The target is a DOC domain-containing protein from Entamoeba.

Target sequence: MGEVAQLLSDPTIKDITKESVIYVSSSRIGFGVSNICDNNISTYWQSNGERPHQITFIFDEPQTLAFVRFYVSQKMDESYTPSKVVLRVGTSLYDLIELAVVTLEEPEGWYYLTKHTKKPLRGSCVQLVIQENCSHGRDSHIRQVQIFGF

Starting binder: QPLTEEERAEFRRLLAQAEELAPQLGEEDAERFQRFIRRVVEAVGKIPADELFAMINLVFEKFSQ

Folding the sequences together gives this model.
């Protein structure tokens, strides 16, 4: 948390989410990918396909990544709330490597995924993989995703 | 997995549409558009065809707004 707070105060770090093309593994009509990047936590994307659910961000050029954060609410989304989220990064869609995992209990608010090493995290494909939901839910909600980079 | 003959023909049609769209964009947008298209082309045969077509259509959507 202290490391992320310090990164957020760095004026060279920017929200680069909208520089990407965003692909989701599935979505319910009316609850699609625009609800992940609209800067509105009252909207959500909802899956309707097979697990694990995936959100993939594709950049036209390699990016130097600071962190990824996503907004979830157990209170509002109940069993649709993710409880285990994996960050994968690669140079392409076929060389993605798992770099971070977060496990959430009764989550409410923003959760951060970052690499814990001093080596710069570079990639042109970023993927969130929802491996589990609270209360064994099948389909997932995410209310916002933001990718921050230099 | 290689594309079927029909999928290959459809993908070629979409690439031709990309060639028609690129000169209609501003210089910066055209360069970005072409880089995104190249990323999709690099994935041919390496990701499922339905994902490939979904991605190229998303690239079109990004630059037609």
């Amino acid at each position: 948390m202290g490391e992320v707070a310090q990164l957020l105060s760095d004026p060279t770090i920017k929200d680069i989410t909208k520089e990407s093309v965003i692909y989701v593994s599935s979505s319910r009509i009316g609850f699609g990918v625009s609800n992940i990047c609209d800067n509105n936590i009252s909207t959500y994307w909802q899956s309707n396909g097979e697990r694990p659910h995936q959100i993939t961000f594709i950049f036209d050029e390699p990016q130097t990544l600071a962190f990824v954060r996503f907004y979830v609410s157990q209170k509002m989304d109940e069993s649709y709330t993710p409880s285990k989220v994996v960050l994968r990064v690669g140079t392409s869609l076929y060389d993605l490597i798992e770099l971070a995992v977060v496990t959430l209990e009764e989550p409410e608010g923003w959760y951060y995924l970052t690499k814990h090493t001093k080596k710069p995290l570079r990639g042109s494909c970023v993927q969130l993989v929802i491996q589990e939901n609270c209360s064994h839910g099948r389909d997932s909600h995410i209310r916002q995703v933001q990718i921050f980079g230099f | 997995q290689p594309l079927t003959e029909e999928e290959r023909a459809e993908f070629r049609r979409l690439l031709a549409q990309a060639e028609e769209l690129a000169p209609q964009l501003g210089e910066e947008d055209a360069e970005r558009f072409q880089r995104f298209i190249r990323r999709v082309v690099e994935a041919v045969g390496k990701i499922p065809a339905d994902e490939l077509f979904a991605m190229i259509n998303l690239v079109f959507e990004k630059f037609s707004q």

All structures and outcomes here are computed predictions, and none comes from an experiment.

The binder mutant Arg32His/Arg35Lys/Ala54Trp has a strongly negative predicted binding outlook. In the starting design, Arg32 forms salt bridges with target Glu19 and Asp60, Arg35 with target Asp60 and Glu61, and Ala54 rests against target Tyr23. The mutant cannot be placed reliably. Weaker charge pairing or the tryptophan's bulk could be responsible.

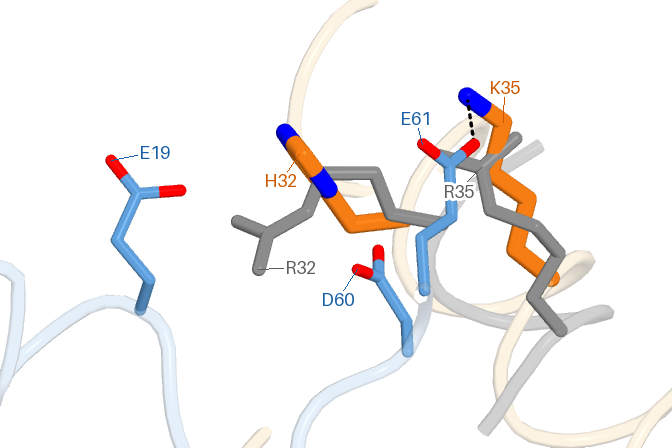
Arg35Lys and Arg32His beside target Glu19, Asp60 and Glu61, with old side chains gray, new ones orange and target residues blue. The close-ups each come from a single predicted structure, whose polar contacts are dashed; the description keeps to bonds found in a majority of the models.

Against the current lead, still the starting design, Arg39Tyr likely loses heavily on binding. Arg39, on helix 2, hydrogen bonds to target Ser124 and to the backbone of target Phe59 and Thr91. No convincing complex emerges with tyrosine, whose rigid, hydroxyl-tipped ring may fit this site poorly.

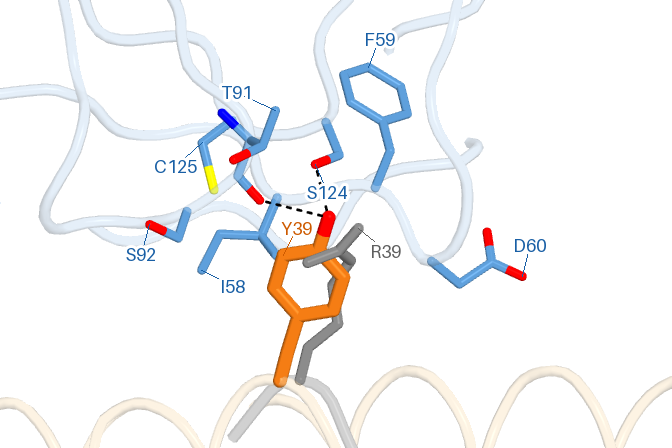
Arg39Tyr among target residues including Phe59, Thr91 and Ser124.

It would seem that Glu42Leu/Ile47Met/Lys62Asn leaves predicted affinity much lower. Beforehand, Glu42 grazes target Tyr94, Ile47 leans on target Leu93, and Lys62 hydrogen bonds to the backbone of target Lys18 and Ser20. Asparagine may be too short to reach that backbone, but the mutant's placement is uncertain and any of the mutations could contribute.

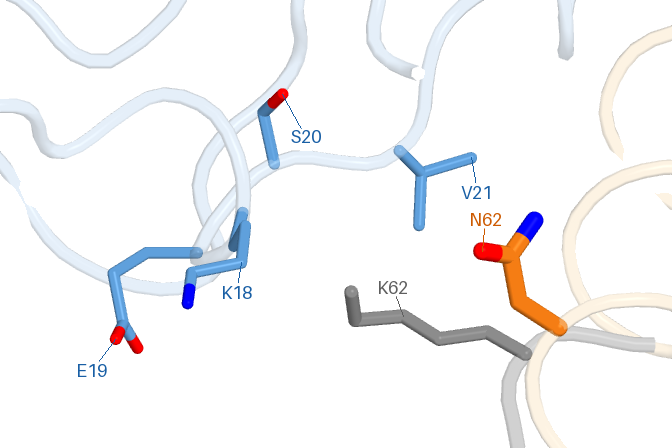
Lys62Asn with target Lys18, Glu19, Ser20 and Val21.

For Phe36His, the binding outlook is likely neutral, and the current lead stays. Phe36 lies against target Ser20, Val21, Phe59 and Asp60, whereas the more polar histidine keeps no consistent contact and the binder sits differently. The contacts do not explain the tie.

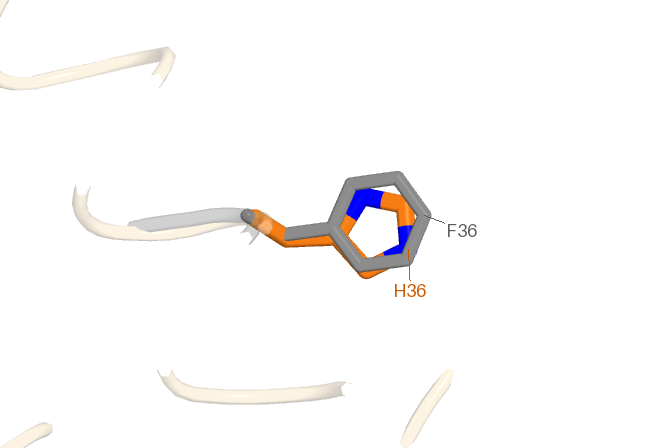
Phe36His, with the old binder overlaid on the new pose and no target residue near enough to draw.

Compared with the current lead, Arg32Pro/Arg35Met/Leu58Tyr likely loses on binding by a wide margin. It removes both arginines facing the target's acidic patch and enlarges Leu58, which touches target Val21 and Tyr23 from helix 3. No dependable arrangement results. The lost salt bridges are a plausible cause, and proline may also distort helix 2.

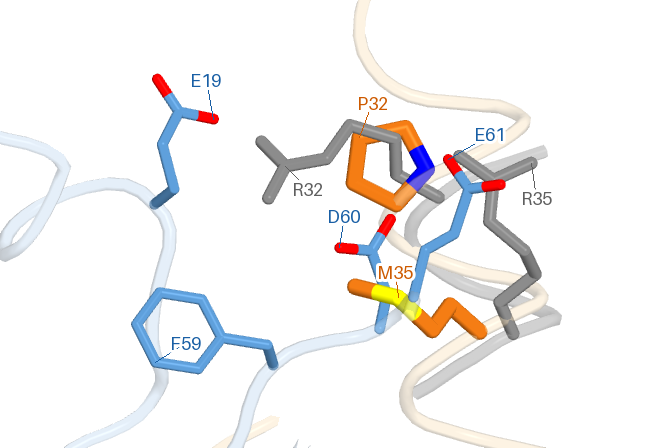
Arg35Met and Arg32Pro overlaid on the earlier pose, near target Glu19, Asp60 and Glu61.

Phe36Val/Lys46Asn/Leu58Tyr appears to leave modelled affinity far lower. It shrinks the side chain covering target Val21 and Phe59, replaces the loop lysine that hydrogen bonds to target Tyr94, and again adds bulk beside target Tyr23. The modelled complex is too uncertain to show which matters most.

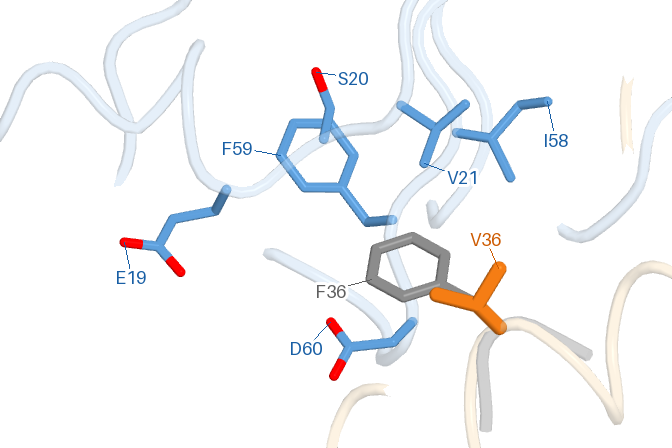
Phe36Val overlaid on the earlier pose, near target Ser20, Val21, Phe59 and Asp60.

The predicted binding outlook for Arg32Glu/Arg39Ser/Glu51Trp is sharply negative. Glu32 would bring negative charge toward target Glu19 and Asp60, probably turning attraction into repulsion. Ser39 lacks arginine's reach, and Trp51 puts a large ring where glutamate met target Tyr23. These remain inferences, since the mutant finds no clear position.

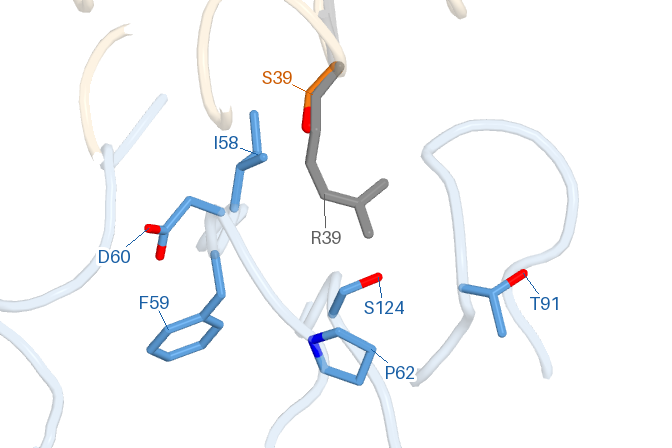
Arg39Ser overlaid on the earlier pose, near target Phe59, Thr91 and Ser124.

Against the current lead, Arg35Tyr/Glu42Leu/Leu58Lys likely loses badly on binding. The binder shifts, and Leu42 settles against target Leu93 and Tyr94, where glutamate only brushed the tyrosine. However, Tyr35 gives up the salt bridges to target Asp60 and Glu61, and Lys58 leaves target Val21 and Tyr23. The new hydrophobic contact apparently cannot compensate.

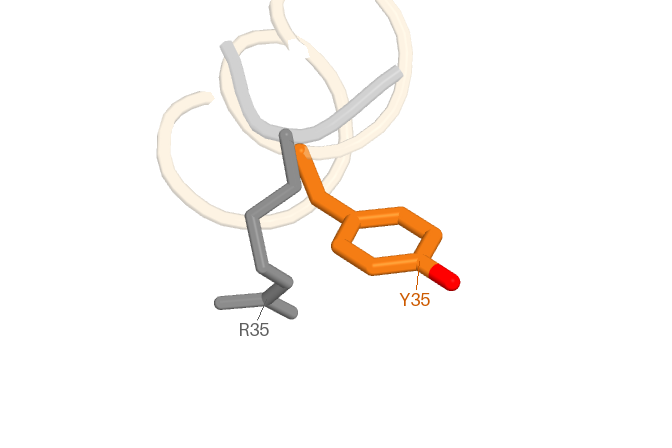
Arg35Tyr, with the old binder overlaid on the new pose and no target residue within drawing range.

It would seem that Arg39Phe leaves predicted affinity higher, and this mutant becomes the current lead. The arginine's hydrogen bonds give way to ring packing against target Ile58, Ser92, Leu93 and Ser124. Binder Phe36 gains target Ile58 but loses Ser20, binder Ala43 reaches target Leu93, and binder Leu58 loses target Val21. This partly hydrophobic site seems to reward nonpolar packing. Tyrosine differs only by a hydroxyl, which suggests that group was crowded or costly to bury.

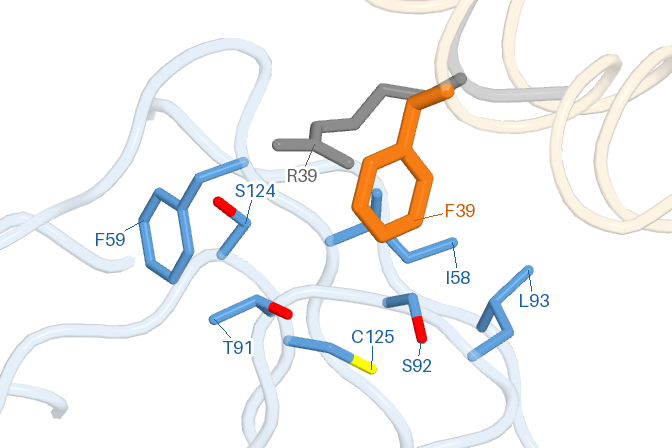
Arg39Phe among target residues including Ile58, Ser92, Leu93 and Ser124.

For Arg32His/Phe36Asn/Ile47Leu, the expected binding outlook is very negative. In the current lead, Arg32 pairs with target Asp60 and bonds to the backbone of target Glu19, Phe36 covers target Val21 and Ile58 through Asp60, and Ile47 meets target Leu93. Removing charge and aromatic surface together may be why the mutant has no trustworthy placement.

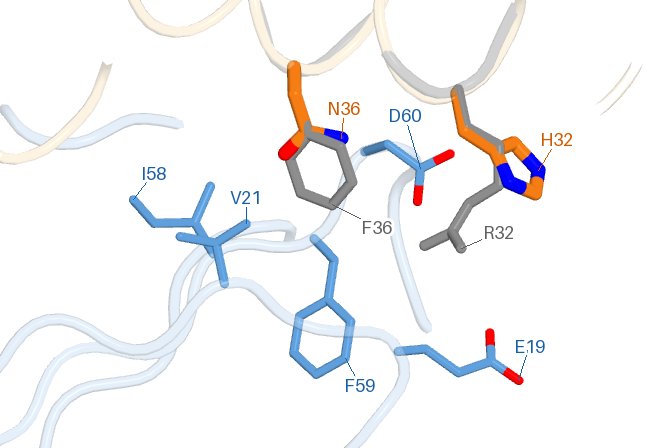
Phe36Asn and Arg32His overlaid on the earlier pose, near target Glu19, Val21, Phe59 and Asp60.

Set against the current lead, Gln1Phe/Asp50Ala/Leu58Gln likely wins on binding, and all three mutations carry forward. Binder positions 1 and 50 have no sustained target contact before or after. Where Leu58 pressed on target Tyr23, Gln58 only skims target Val21, Ile22, Tyr23 and Val33, while binder Lys62 gains packing against target Ser20. These small changes do not clearly account for the gain or single out one mutation.

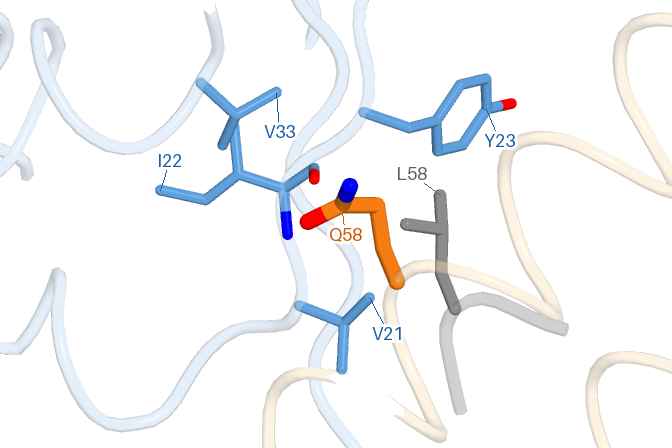
Leu58Gln with target Val21, Ile22, Tyr23 and Val33.

Arg35Asn/Lys46Trp/Glu51Val seems to leave computed affinity much lower. Neutral asparagine cannot reproduce Arg35's salt bridges with target Asp60 and Glu61. Lys46 and Glu51, which lie against target Tyr94 and Tyr23 respectively, are swapped for very different shapes. Any of these could explain why the mutant docks unreliably.

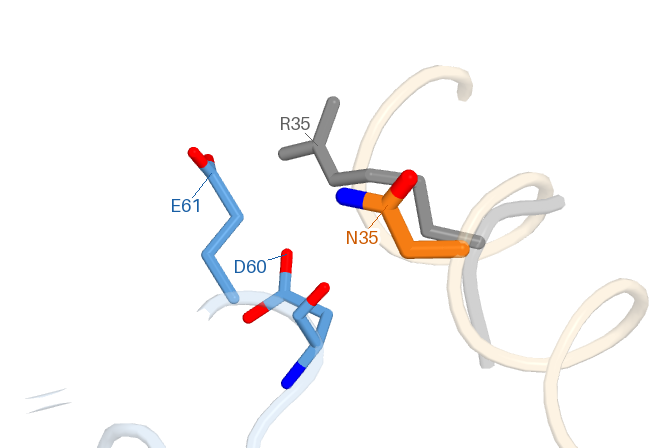
Arg35Asn overlaid on the earlier pose, beside target Asp60 and Glu61.

Gln58Arg has a strongly negative predicted binding outlook. Arginine replaces glutamine's glancing contacts with a hydrogen bond to the backbone of target Ile22 and packing against target Val33. Meanwhile, binder Ala54 loses target Tyr23, and binder Lys62 stops packing against target Ser20. Accommodating the long, charged side chain may unsettle its neighbours on helix 3, costing more than the new bond returns.

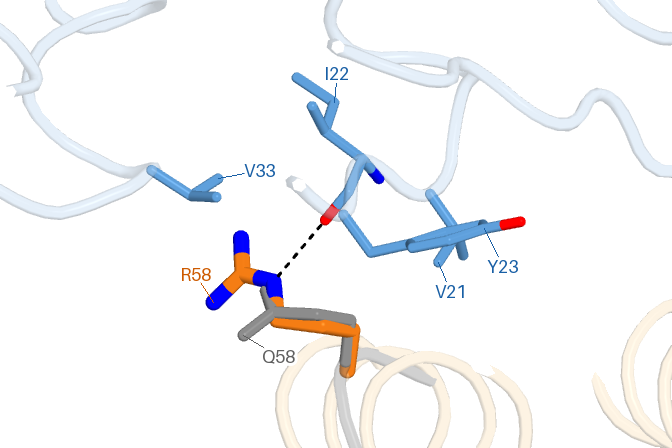
Gln58Arg with target Val21, Ile22, Tyr23 and Val33.

Against the current lead, Gln24Lys/Ala54Gly/Ile56Met likely wins on binding and takes its place. Removing the methyl group at binder position 54 reduces its contact with target Tyr23 to a light touch. Binder positions 24, on helix 1, and 56, on helix 3, make no lasting target contact in either form. The contacts leave this improvement unexplained.

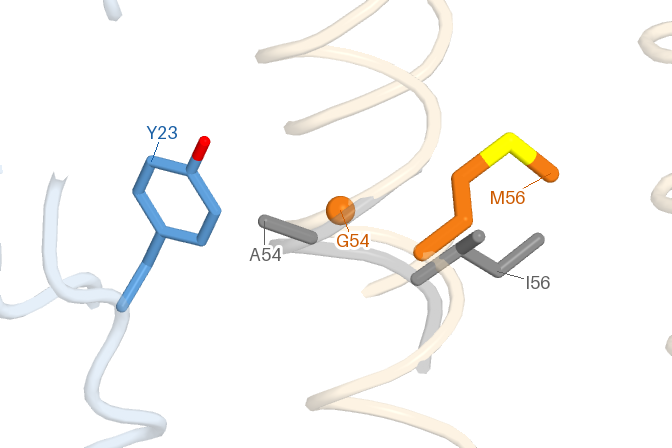
Ala54Gly and Ile56Met with target Tyr23.

It would seem that Phe36Val/Ala50Leu/Lys62Trp leaves predicted affinity far lower. Valine probably cannot span the surface Phe36 covers, from target Ser20 and Val21 across to Ile58, Phe59 and Asp60. Tryptophan is unlikely to keep Lys62's backbone bonds to target Lys18 and Ser20, and leucine adds bulk where Ala50 just reaches target Tyr23. The mutant's own position is unresolved.

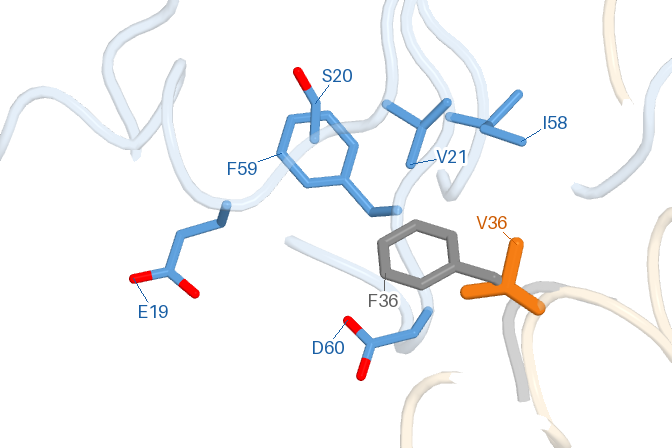
Phe36Val overlaid on the earlier pose, near target Ser20, Val21, Ile58, Phe59 and Asp60.

For Phe36Tyr/Phe39Val/Met55Ile, the binding outlook is likely neutral, so the current lead is kept. Tyr36 retains most of the ring's packing and adds hydrogen bonds to the backbone of target Glu19 and Ile58. Val39 holds only target Leu93 from Phe39's broad footprint, and Ile55 trades target Thr56 for Ile58. Binder Lys46 loses its hydrogen bond to target Tyr94, and binder Gln58 its packing against target Tyr23. The gains and losses may cancel.

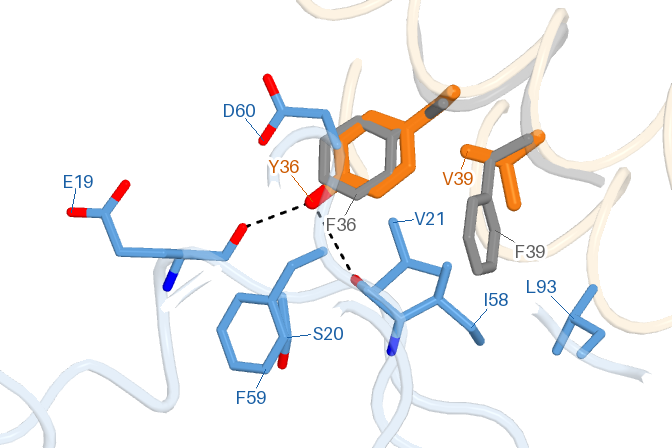
Phe36Tyr and Phe39Val among target residues including Glu19, Val21, Ile58 and Leu93.

The best design overall carries Gln1Phe, Gln24Lys, Arg39Phe, Asp50Ala, Ala54Gly, Ile56Met and Leu58Gln, and is predicted to bind far better than the start.

Final binder: FPLTEEERAEFRRLLAQAEELAPKLGEEDAERFQRFIRFVVEAVGKIPAAELFGMMNQVFEKFSQ

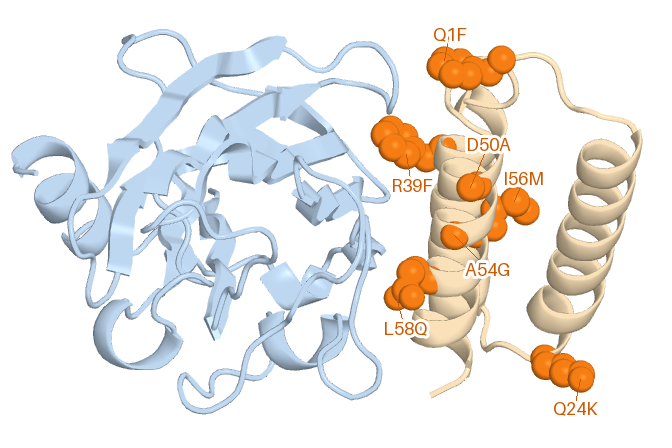
The final complex, with the target pale blue, the binder pale orange and side chains that differ from the start as orange spheres.

For this target, the predictions favor a nonpolar centre bordered by positive charges. Binder Phe39, the only gain isolated to one mutation, fills the site around target Ile58, Leu93 and Ser124, with an aromatic ring at binder position 36 covering target Val21 and Phe59. Binder Ala43, Ile47 and Met55 extend the hydrophobic packing around target Leu93, while binder Glu51, Met55 and Gln58 meet target Tyr23. At the edges, the models favor arginines at 32 and 35 for target Glu19, Asp60 and Glu61, lysine at 46 for target Tyr94, and lysine at 62 for the backbone of target Lys18 and Ser20.

The predictions argue directly against tyrosine at binder position 39 and arginine at 58. They also disfavor valine or asparagine at 36 and replacing the edge arginines and lysines, although that evidence comes only from combined mutations.